# Shaping a helical minibinder against ribonuclease Z

A loop glutamate stands out at this site on bacterial ribonuclease Z, an enzyme that trims tRNA precursors. Its negative charge sits amid polar groups, prolines and hydrophobic side chains, facing two helices of a 68-residue minibinder.

Target sequence: MSVRVVFLGTGSGKPMAHRGVASLGIFRQGKLYLFDCGEGTQVQLSRSSLRSGALESIFLTHFHGDHVNGLPGFAGSLTLNRREEALGLYGPVGLNQWLKTLRDLHILWPSFPINVHENTKPGVVYEEEDFHIEIAPLRHRIETWGYALVEKPRPGRFDVNAARALGVPSGPMFGKLQRGESVTLEDGRTIAPEDVLGPDRPGLKIAYVSDTSPCDGALQLAEGADLLIHEATYPAGDEKMAHQRGHSTAGDAARCAKKAGAKKLIMTHISQKYLRTDEFVRGARAIFPNSSVAHDLMEYDLTRSDQ

Starting binder: MSEKEQLIEMFLNLIESIIAFIEILKEELKQSSNEKKKENLKKLIEFKEKYLKIVIEAVKKLKKEISQ

Structure prediction before any mutation:
């Protein structure tokens, strides 16, 4: 089953007709994970292949308005649609107080529980049986976290010829070995799964490096990623100005992808000043050829290596 | 800047974002010829305008608390 990334808002600052503001969705095995929630996210979601009913959790990078301003209205919309399921909400320290203030001012009245998790240290913040989401600090003007969704390795392929050569009879014992259970043959020998399975098969890694100038946290998140999603607010060549503002250029994003050994770079968080992105793509591809710029409602499907 | 003043600045930024989005929706409504799409846009604009009013009232409340 593929993992789908949907770019819901790809611009910076305020929403514009050609680019909404920061949000992307990762859809995996029937569940939706949102990263940032800028104004208009609920509308972009309704225009996408994603459904709000699948929403499991929202992960906020930082408290700048273009990453969080859509949340109160989105929660209101979910309440009007009579959501009852709990919503996970992750973000910087201060998230609890922000929600309390919104409630006290009658801006937010959700029909459903919000389970708040304030990010305090690098590492895993969300864990399921077969994947986790981890965080690292980014270099921005306020406390900012990047995120990576990291799948656990899958068991290696079953080698029928090896199993037969060891005397394993066809049938239930093959299934036990495939599930990682040892079997005992009629002659008393024990066959371990390692004897008949190939090497573990890697899972997918998707890194989301939001607002930042170049930093070690970005490289850590991007390391070995199948997909690096990185801000590129400004085109290559504007590094001094970008870094002073706590941002990256297309060149910075491409250097991060190259250094980290990522397989693909998709740039987002484009300054609304730029209607055309040819310069961004050229600048990035000069450093890291497998680079592109996202557009609103762009979908990208990741498939796992069979090997 | 005090915590209340920082909060007011955050909500003024929110107000600006909502207004910008409403203007995008209104321009889309003006250009649409599909009646079902137009009806949905009108409902969405109405929802956002009600939300905007709530946030504006919250800012007014916070400003009064500071001035007193």
């Amino acid at each position: 089953m593929s993992v789908r990334v949907v770019f819901l808002g790809t611009g910076s600052g305020k929403p514009m007709a050609h680019r909404g503001v920061a949000s992307l969705g990762i859809f995996r095995q029937g569940k939706l994970y949102l990263f940032d929630c800028g104004e208009g996210t609920q509308v972009q979601l309704s225009r996408s292949s994603l459904r709000s009913g699948a929403l499991e959790s929202i992960f906020l990078t930082h408290f700048h308005g273009d990453h969080v301003n859509g949340l109160p209205g989105f929660a209101g919309s979910l309440t009007l649609n009579r959501r009852e399921e709990a919503l996970g909400l992750y973000g910087p320290v201060g998230l609890n107080q922000w929600l309390k203030t919104l409630r006290d001012l009658h801006i937010l009245w959700p029909s459903f529980p919000i389970n708040v998790h304030e990010n305090t240290k690098p590492g895993v913040v969300y864990e399921e049986e077969d994947f986790h989401i981890e965080i690292a600090p980014l270099r921005h003007r306020i406390e900012t976290w990047g995120y990576a969704l990291v799948e656990k390795p899958r068991p290696g392929r079953f080698d029928v010829n090896a199993a037969r050569a060891l005397g394993v009879p066809s049938g239930p014992m093959f299934g036990k070995l495939q599930r990682g259970e040892s079997v005992t043959l009629e002659d008393g020998r024990t066959i371990a799964p390692e004897d008949v399975l190939g090497p573990d098969r890697p899972g997918l890694k998707i890194a989301y490096v939001s607002d930042t100038s170049p930093c070690d946290g970005a490289l850590q998140l991007a390391e070995g990623a199948d997909l690096l999603i990185h801000e590129a607010t400004y085109p290559a060549g504007d590094e001094k100005m970008a870094h002073q503002r706590g941002h990256s250029t297309a060149g910075d994003a491409a250097r991060c992808a190259k250094k980290a050994g990522a397989k693909k770079l998709i740039m987002t968080h484009i300054s609304q000043k730029y209607l055309r992105t040819d310069e961004f793509v050229r600048g990035a591809r000069a450093i890291f050829p497998n680079s592109s710029v996202a557009h609103d409602l762009m979908e990208y499907d990741l498939t796992r290596s069979d090997q | 800047m005090s915590e209340k003043e920082q909060l007011i600045e955050m909500f003024l930024n929110l107000i600006e974002s909502i207004i910008a989005f409403i203007e995008i929706l209104k321009e889309e409504l003006k250009q649409s010829s599909n009646e079902k799409k137009k009806e949905n846009l009108k409902k969405l604009i109405e929802f956002k305008e009600k939300y905007l009013k709530i946030v504006i009232e919250a800012v007014k409340k916070l400003k009064k608390e500071i001035s007193q």

All structures and binding outcomes here are computed from modelled interfaces, not measured. Each variant is compared with the running best, initially the starting binder.

## N13R

Problem: Assume N13R is introduced. Is binding predicted to drop?

Solution: Yes, sharply. Asn13, on the binder's first helix, hydrogen-bonds to the target's Asn69, which arginine only grazes. Binder Ser17 also loses its bond to Asn69, and contacts with target Pro15 and Trp109 disappear. The long side chain seems ill suited to this close polar pairing.

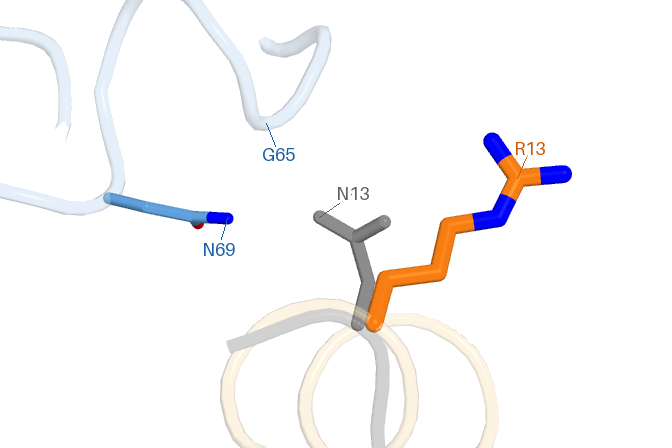
N13R beside target Gly65 and Asn69, with the old side chain gray, the new one orange and target residues blue. Each close-up shows one of several predicted models, with close polar atoms joined by dashes; only those that persist from model to model count as bonds in the text.

## K48Q

Problem: Weaker or stronger in the prediction: the binder with K48Q?

Solution: Much weaker. Lys48, on the binder's second helix, forms a salt bridge with the target's Glu39. Neutral glutamine may give up that attraction without offering anything in return, but the variant cannot be placed reliably enough to tell.

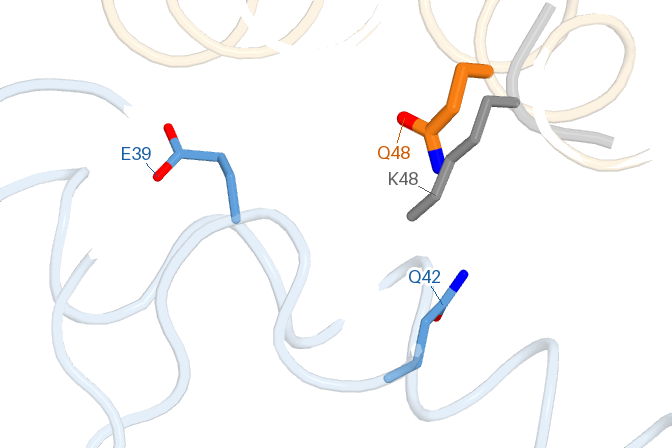
K48Q with target Glu39 and Gln42.

## F11Y and I24F

Problem: May I ask whether F11Y with I24F reduces the binder's predicted hold?

Solution: Yes, greatly. On the first helix, Phe11 lies against target Thr101, Leu102, Leu105 and Ile107, while Ile24 meets the target loop from Pro15 to Ala17. No dependable binding arrangement emerges. A hydroxyl in a greasy patch or extra bulk against the loop could be responsible.

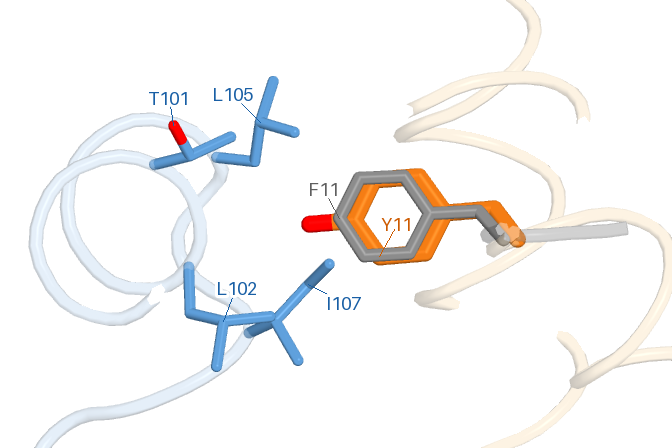
F11Y laid onto the earlier design's pose, with target Thr101, Leu102, Leu105 and Ile107.

## F21A

Problem: Say we engineer F21A into the binder. Predicted gain, loss or no real change?

Solution: A large loss. The first helix's Phe21 spans target Pro15, Glu39, Gly40 and Val43. Alanine's methyl group probably leaves that surface uncovered, though the variant's position on the target is uncertain.

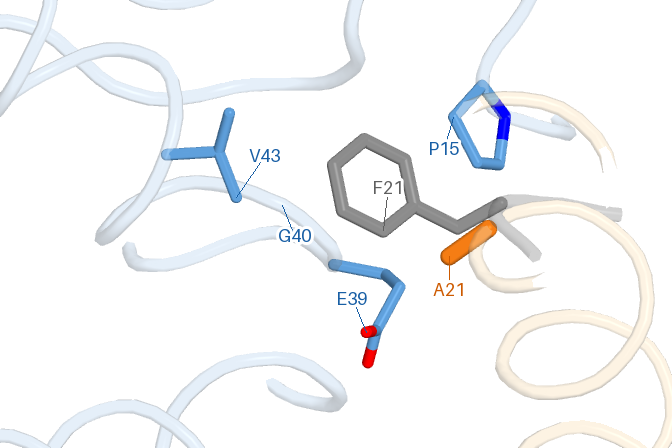
F21A with target Pro15, Glu39, Gly40 and Val43.

## F11R

Problem: What does F11R do to predicted affinity?

Solution: It lowers it steeply. Arginine brings a charge to the largely hydrophobic target patch around Leu102, Leu105 and Ile107 that phenylalanine covers. Burying it would probably be costly, although no trustworthy model of the complex results.

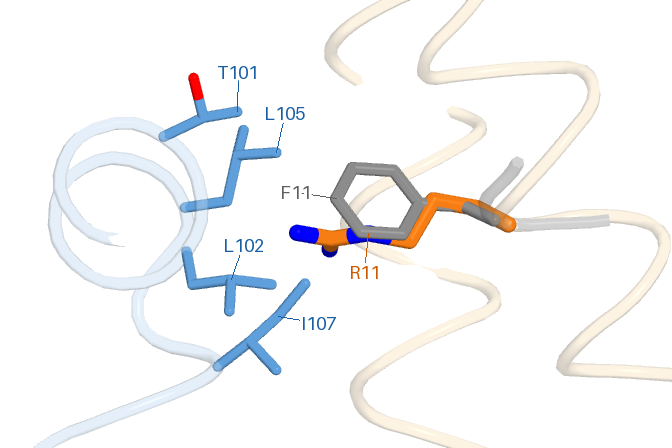
F11R laid onto the earlier design's pose, with target Thr101, Leu102, Leu105 and Ile107.

## E28S and K48R

Problem: Assume E28S and K48R are introduced together. Is binding predicted to drop?

Solution: Yes, by a wide margin. Binder Glu28, on the first helix, pairs with target Arg47, and binder Lys48 with target Glu39. Serine removes one charge, while arginine keeps the other in a different shape. The new contacts are unresolved, and neither substitution can be blamed alone.

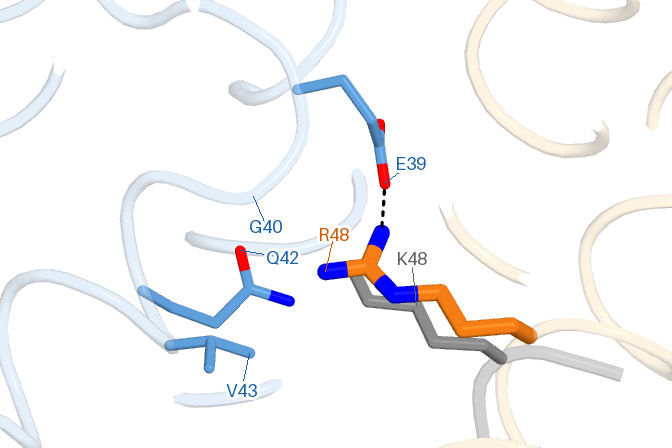
K48R with target Glu39, Gly40, Gln42 and Val43.

## L25Y

Problem: Is the binder with L25Y expected to be weaker or stronger?

Solution: Far weaker. Leu25, on the first helix, only brushes target Arg47, and the tyrosine variant has no reliable placement. So marginal a contact does not explain the drop.

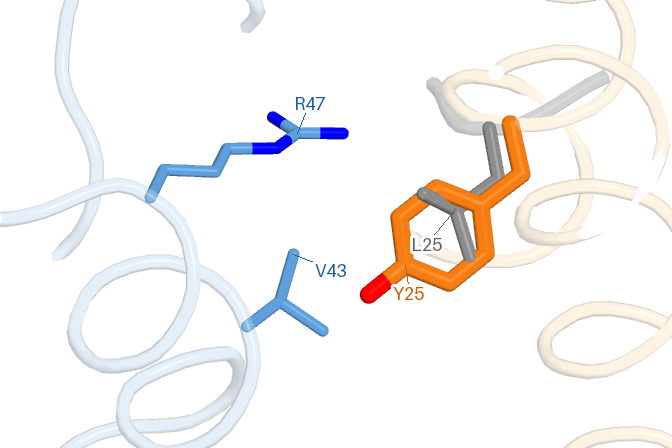
L25Y laid onto the earlier design's pose, with target Val43 and Arg47.

## N13Y

Problem: If you don't mind my asking, does N13Y loosen the modelled hold?

Solution: Yes, it loosens. Tyrosine rests against target Gly65 and hydrogen-bonds to the backbone of target Gly13, but asparagine's bond to Asn69 is gone. Binder Ala20 also leaves target Pro15. As with arginine, a larger residue seems a poor exchange for the short amide.

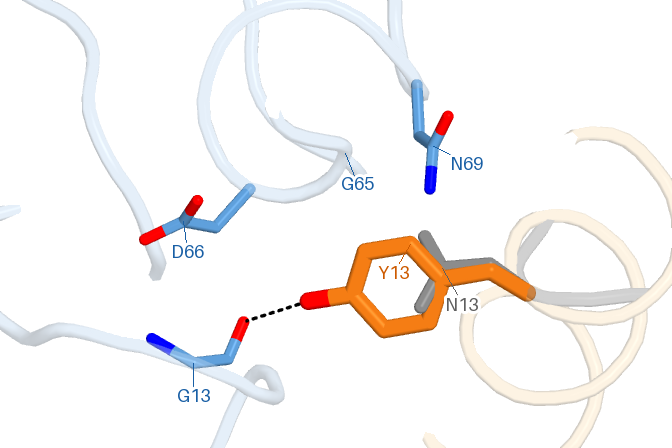
N13Y with target Gly13, Gly65, Asp66 and Asn69.

## F11L

Problem: Say we build in F11L. Is a gain, a loss or no real change predicted?

Solution: A large gain. Of the target residues that phenylalanine touches, leucine keeps only Ile107, so the contacts alone do not explain it. A compact, branched hydrocarbon may let the helix settle more comfortably against this patch. F11L is carried forward as the running best.

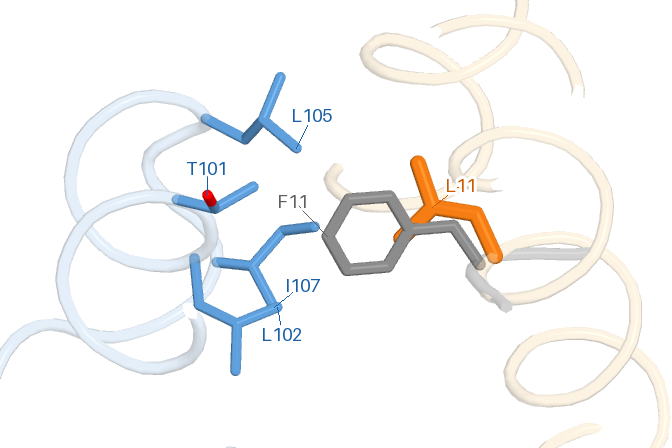
F11L with target Thr101, Leu102, Leu105 and Ile107.

## L11M and A58F

Problem: Tell me what L11M with A58F does to computed affinity.

Solution: It lowers it greatly. Binder residue 11 shifts from target Ile107 to Leu105. On the second helix, Ala58 touches both, but phenylalanine meets only Leu105. Contacts with target Glu39, Val43 and Leu80 also vanish, suggesting that crowding from either or both substitutions displaces the binder.

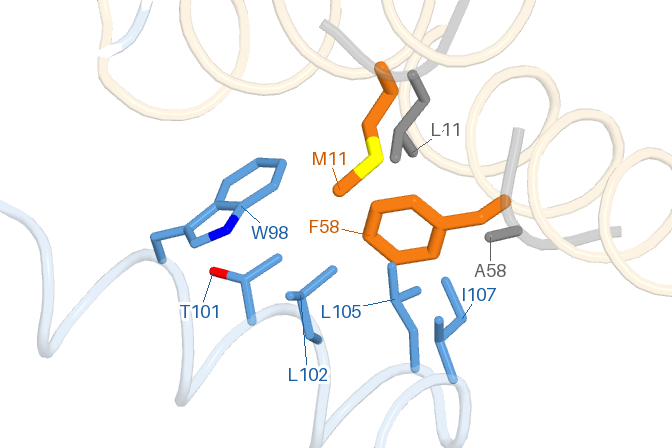
L11M and A58F with target Trp98, Thr101, Leu102, Leu105 and Ile107.

## N13R with Leu11 in place

Problem: Assume N13R is added to the running best. Is binding predicted to drop?

Solution: Yes, sharply again. Arginine trades the hydrogen bond to target Asn69 for a glancing touch. This time no other contacts are lost, which points to the local pairing as the likely cause.

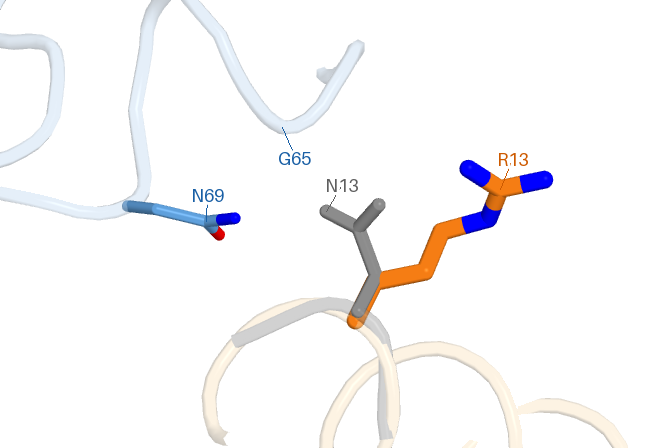
N13R with target Gly65 and Asn69.

## L14M and L44Y

Problem: Weaker or stronger, as modelled: the binder with L14M and L44Y?

Solution: Stronger. On the first helix, Met14 keeps leucine's contact with target Asn69. On the second, Tyr44 retains target Val43, reaches Gln42 and hydrogen-bonds to Ser46, as suits a ring with a polar tip.

Binder Phe47 also gains target Gly73 and Ser77, and binder Tyr51 bonds to the backbone of target Ile107. The credit cannot be divided, and both substitutions join the running best.

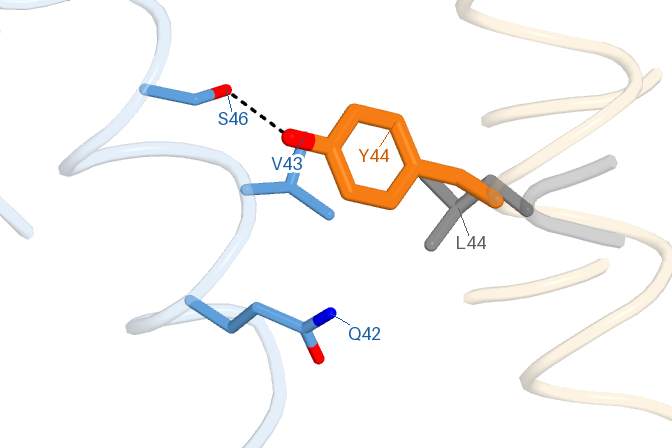
L44Y with target Gln42, Val43 and Ser46.

## K48F and Y51H

Problem: May I ask whether K48F with Y51H reduces the predicted hold?

Solution: No, the hold becomes firmer. On the second helix, Lys48 gives up its salt bridge to target Glu39 and its hydrogen bond to Gln42, and phenylalanine lies against Gln42 and Val43 instead. His51 keeps target Pro72 but loses tyrosine's contacts with Gly73 and Ile107.

Binder Ser17 gains a hydrogen bond to Glu39, while binder Phe21, Tyr44 and Phe47 each shed some contact. Nonpolar burial and a new partner for Glu39 may offset the lost bridge, something glutamine perhaps cannot provide. Neither substitution is tested alone, and both are carried forward.

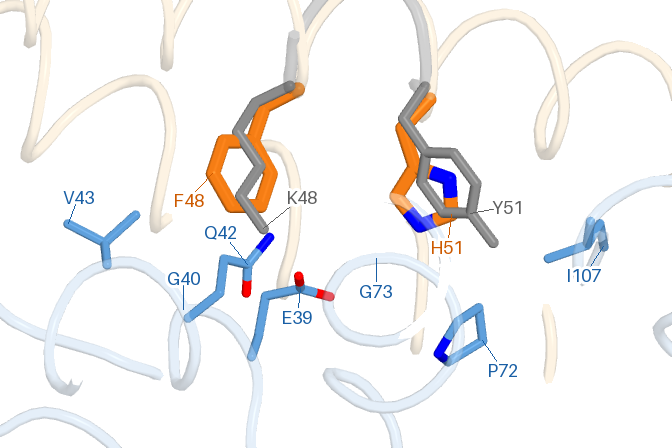
K48F and Y51H with target Glu39, Gly40, Gln42, Val43, Pro72, Gly73 and Ile107.

## F47L

Problem: Say we engineer in F47L. Predicted gain, loss or no real change?

Solution: No real change. Phe47, on the second helix, covers target Gly73, Gly76 and Leu80. Leucine keeps only Leu80, while binder Phe21 regains target Glu39. Either hydrophobic residue seems adequate, and the running best keeps Phe47.

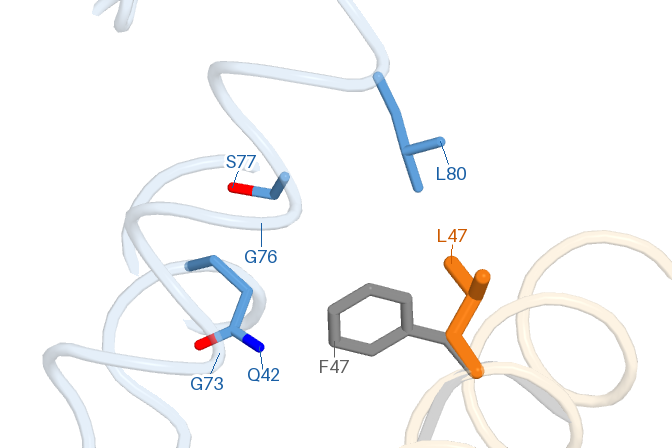
F47L with target Gln42, Gly73, Gly76, Ser77 and Leu80.

## S17V

Problem: Tell me what S17V does to predicted affinity.

Solution: It lowers it markedly. The first helix's Ser17 hydrogen-bonds to target Glu39 and Asn69. Valine touches Pro15 and Glu39 but can make neither bond, probably leaving those polar groups unsatisfied. Binder Ala20 also loses target Pro15, although Phe47 regains target Ser77.

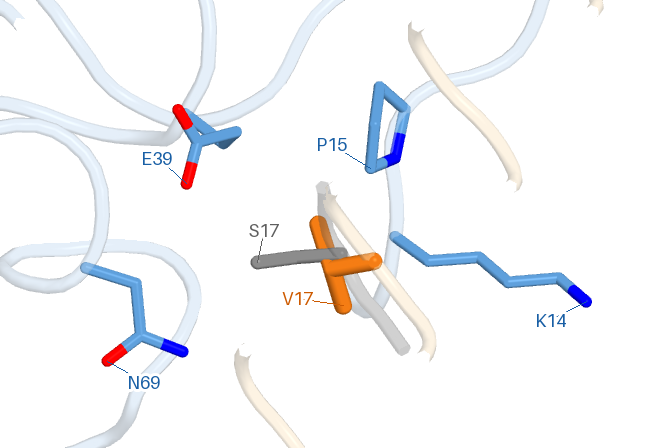
S17V with target Lys14, Pro15, Glu39 and Asn69.

## The resulting design

The overall best carries F11L, L14M, L44Y, K48F and Y51H. It is predicted to bind far better than the starting binder, with a confidently modelled interface.

Final binder: MSEKEQLIEMLLNMIESIIAFIEILKEELKQSSNEKKKENLKKYIEFFEKHLKIVIEAVKKLKKEISQ

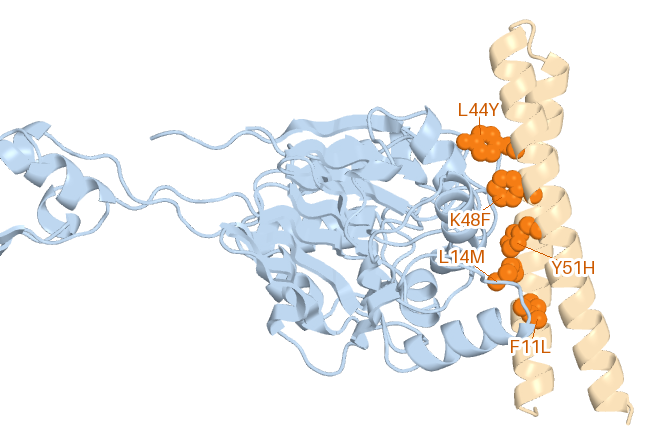
The final complex, with the target pale blue, the binder pale orange and side chains that differ from the start as orange spheres.

## What this target wants

The predictions favor small polar residues at the polar centre: binder Asn13 for target Asn69, and binder Ser17 for both Asn69 and Glu39. Nearby, they favor a broad ring at binder position 21 over target Pro15, Gly40 and Val43.

At the target's Leu105 and Ile107 patch, they favor leucine at binder position 11, with Ala58 alongside. Along target Gln42, Val43 and Ser46, they favor binder Tyr44 and Phe48, tested only alongside Met14 and His51 respectively. Binder position 47 accepts phenylalanine or leucine. The best design also retains Ile24 against the target's Pro15 loop and Glu28 opposite target Arg47, though neither is varied alone.

Predicted binding suffers with arginine or tyrosine at binder position 13, valine at 17, alanine at 21, tyrosine at 25 and arginine at 11. It also falls with glutamine at 48 while the starting neighbours remain, and with added bulk at 58 combined with methionine at 11.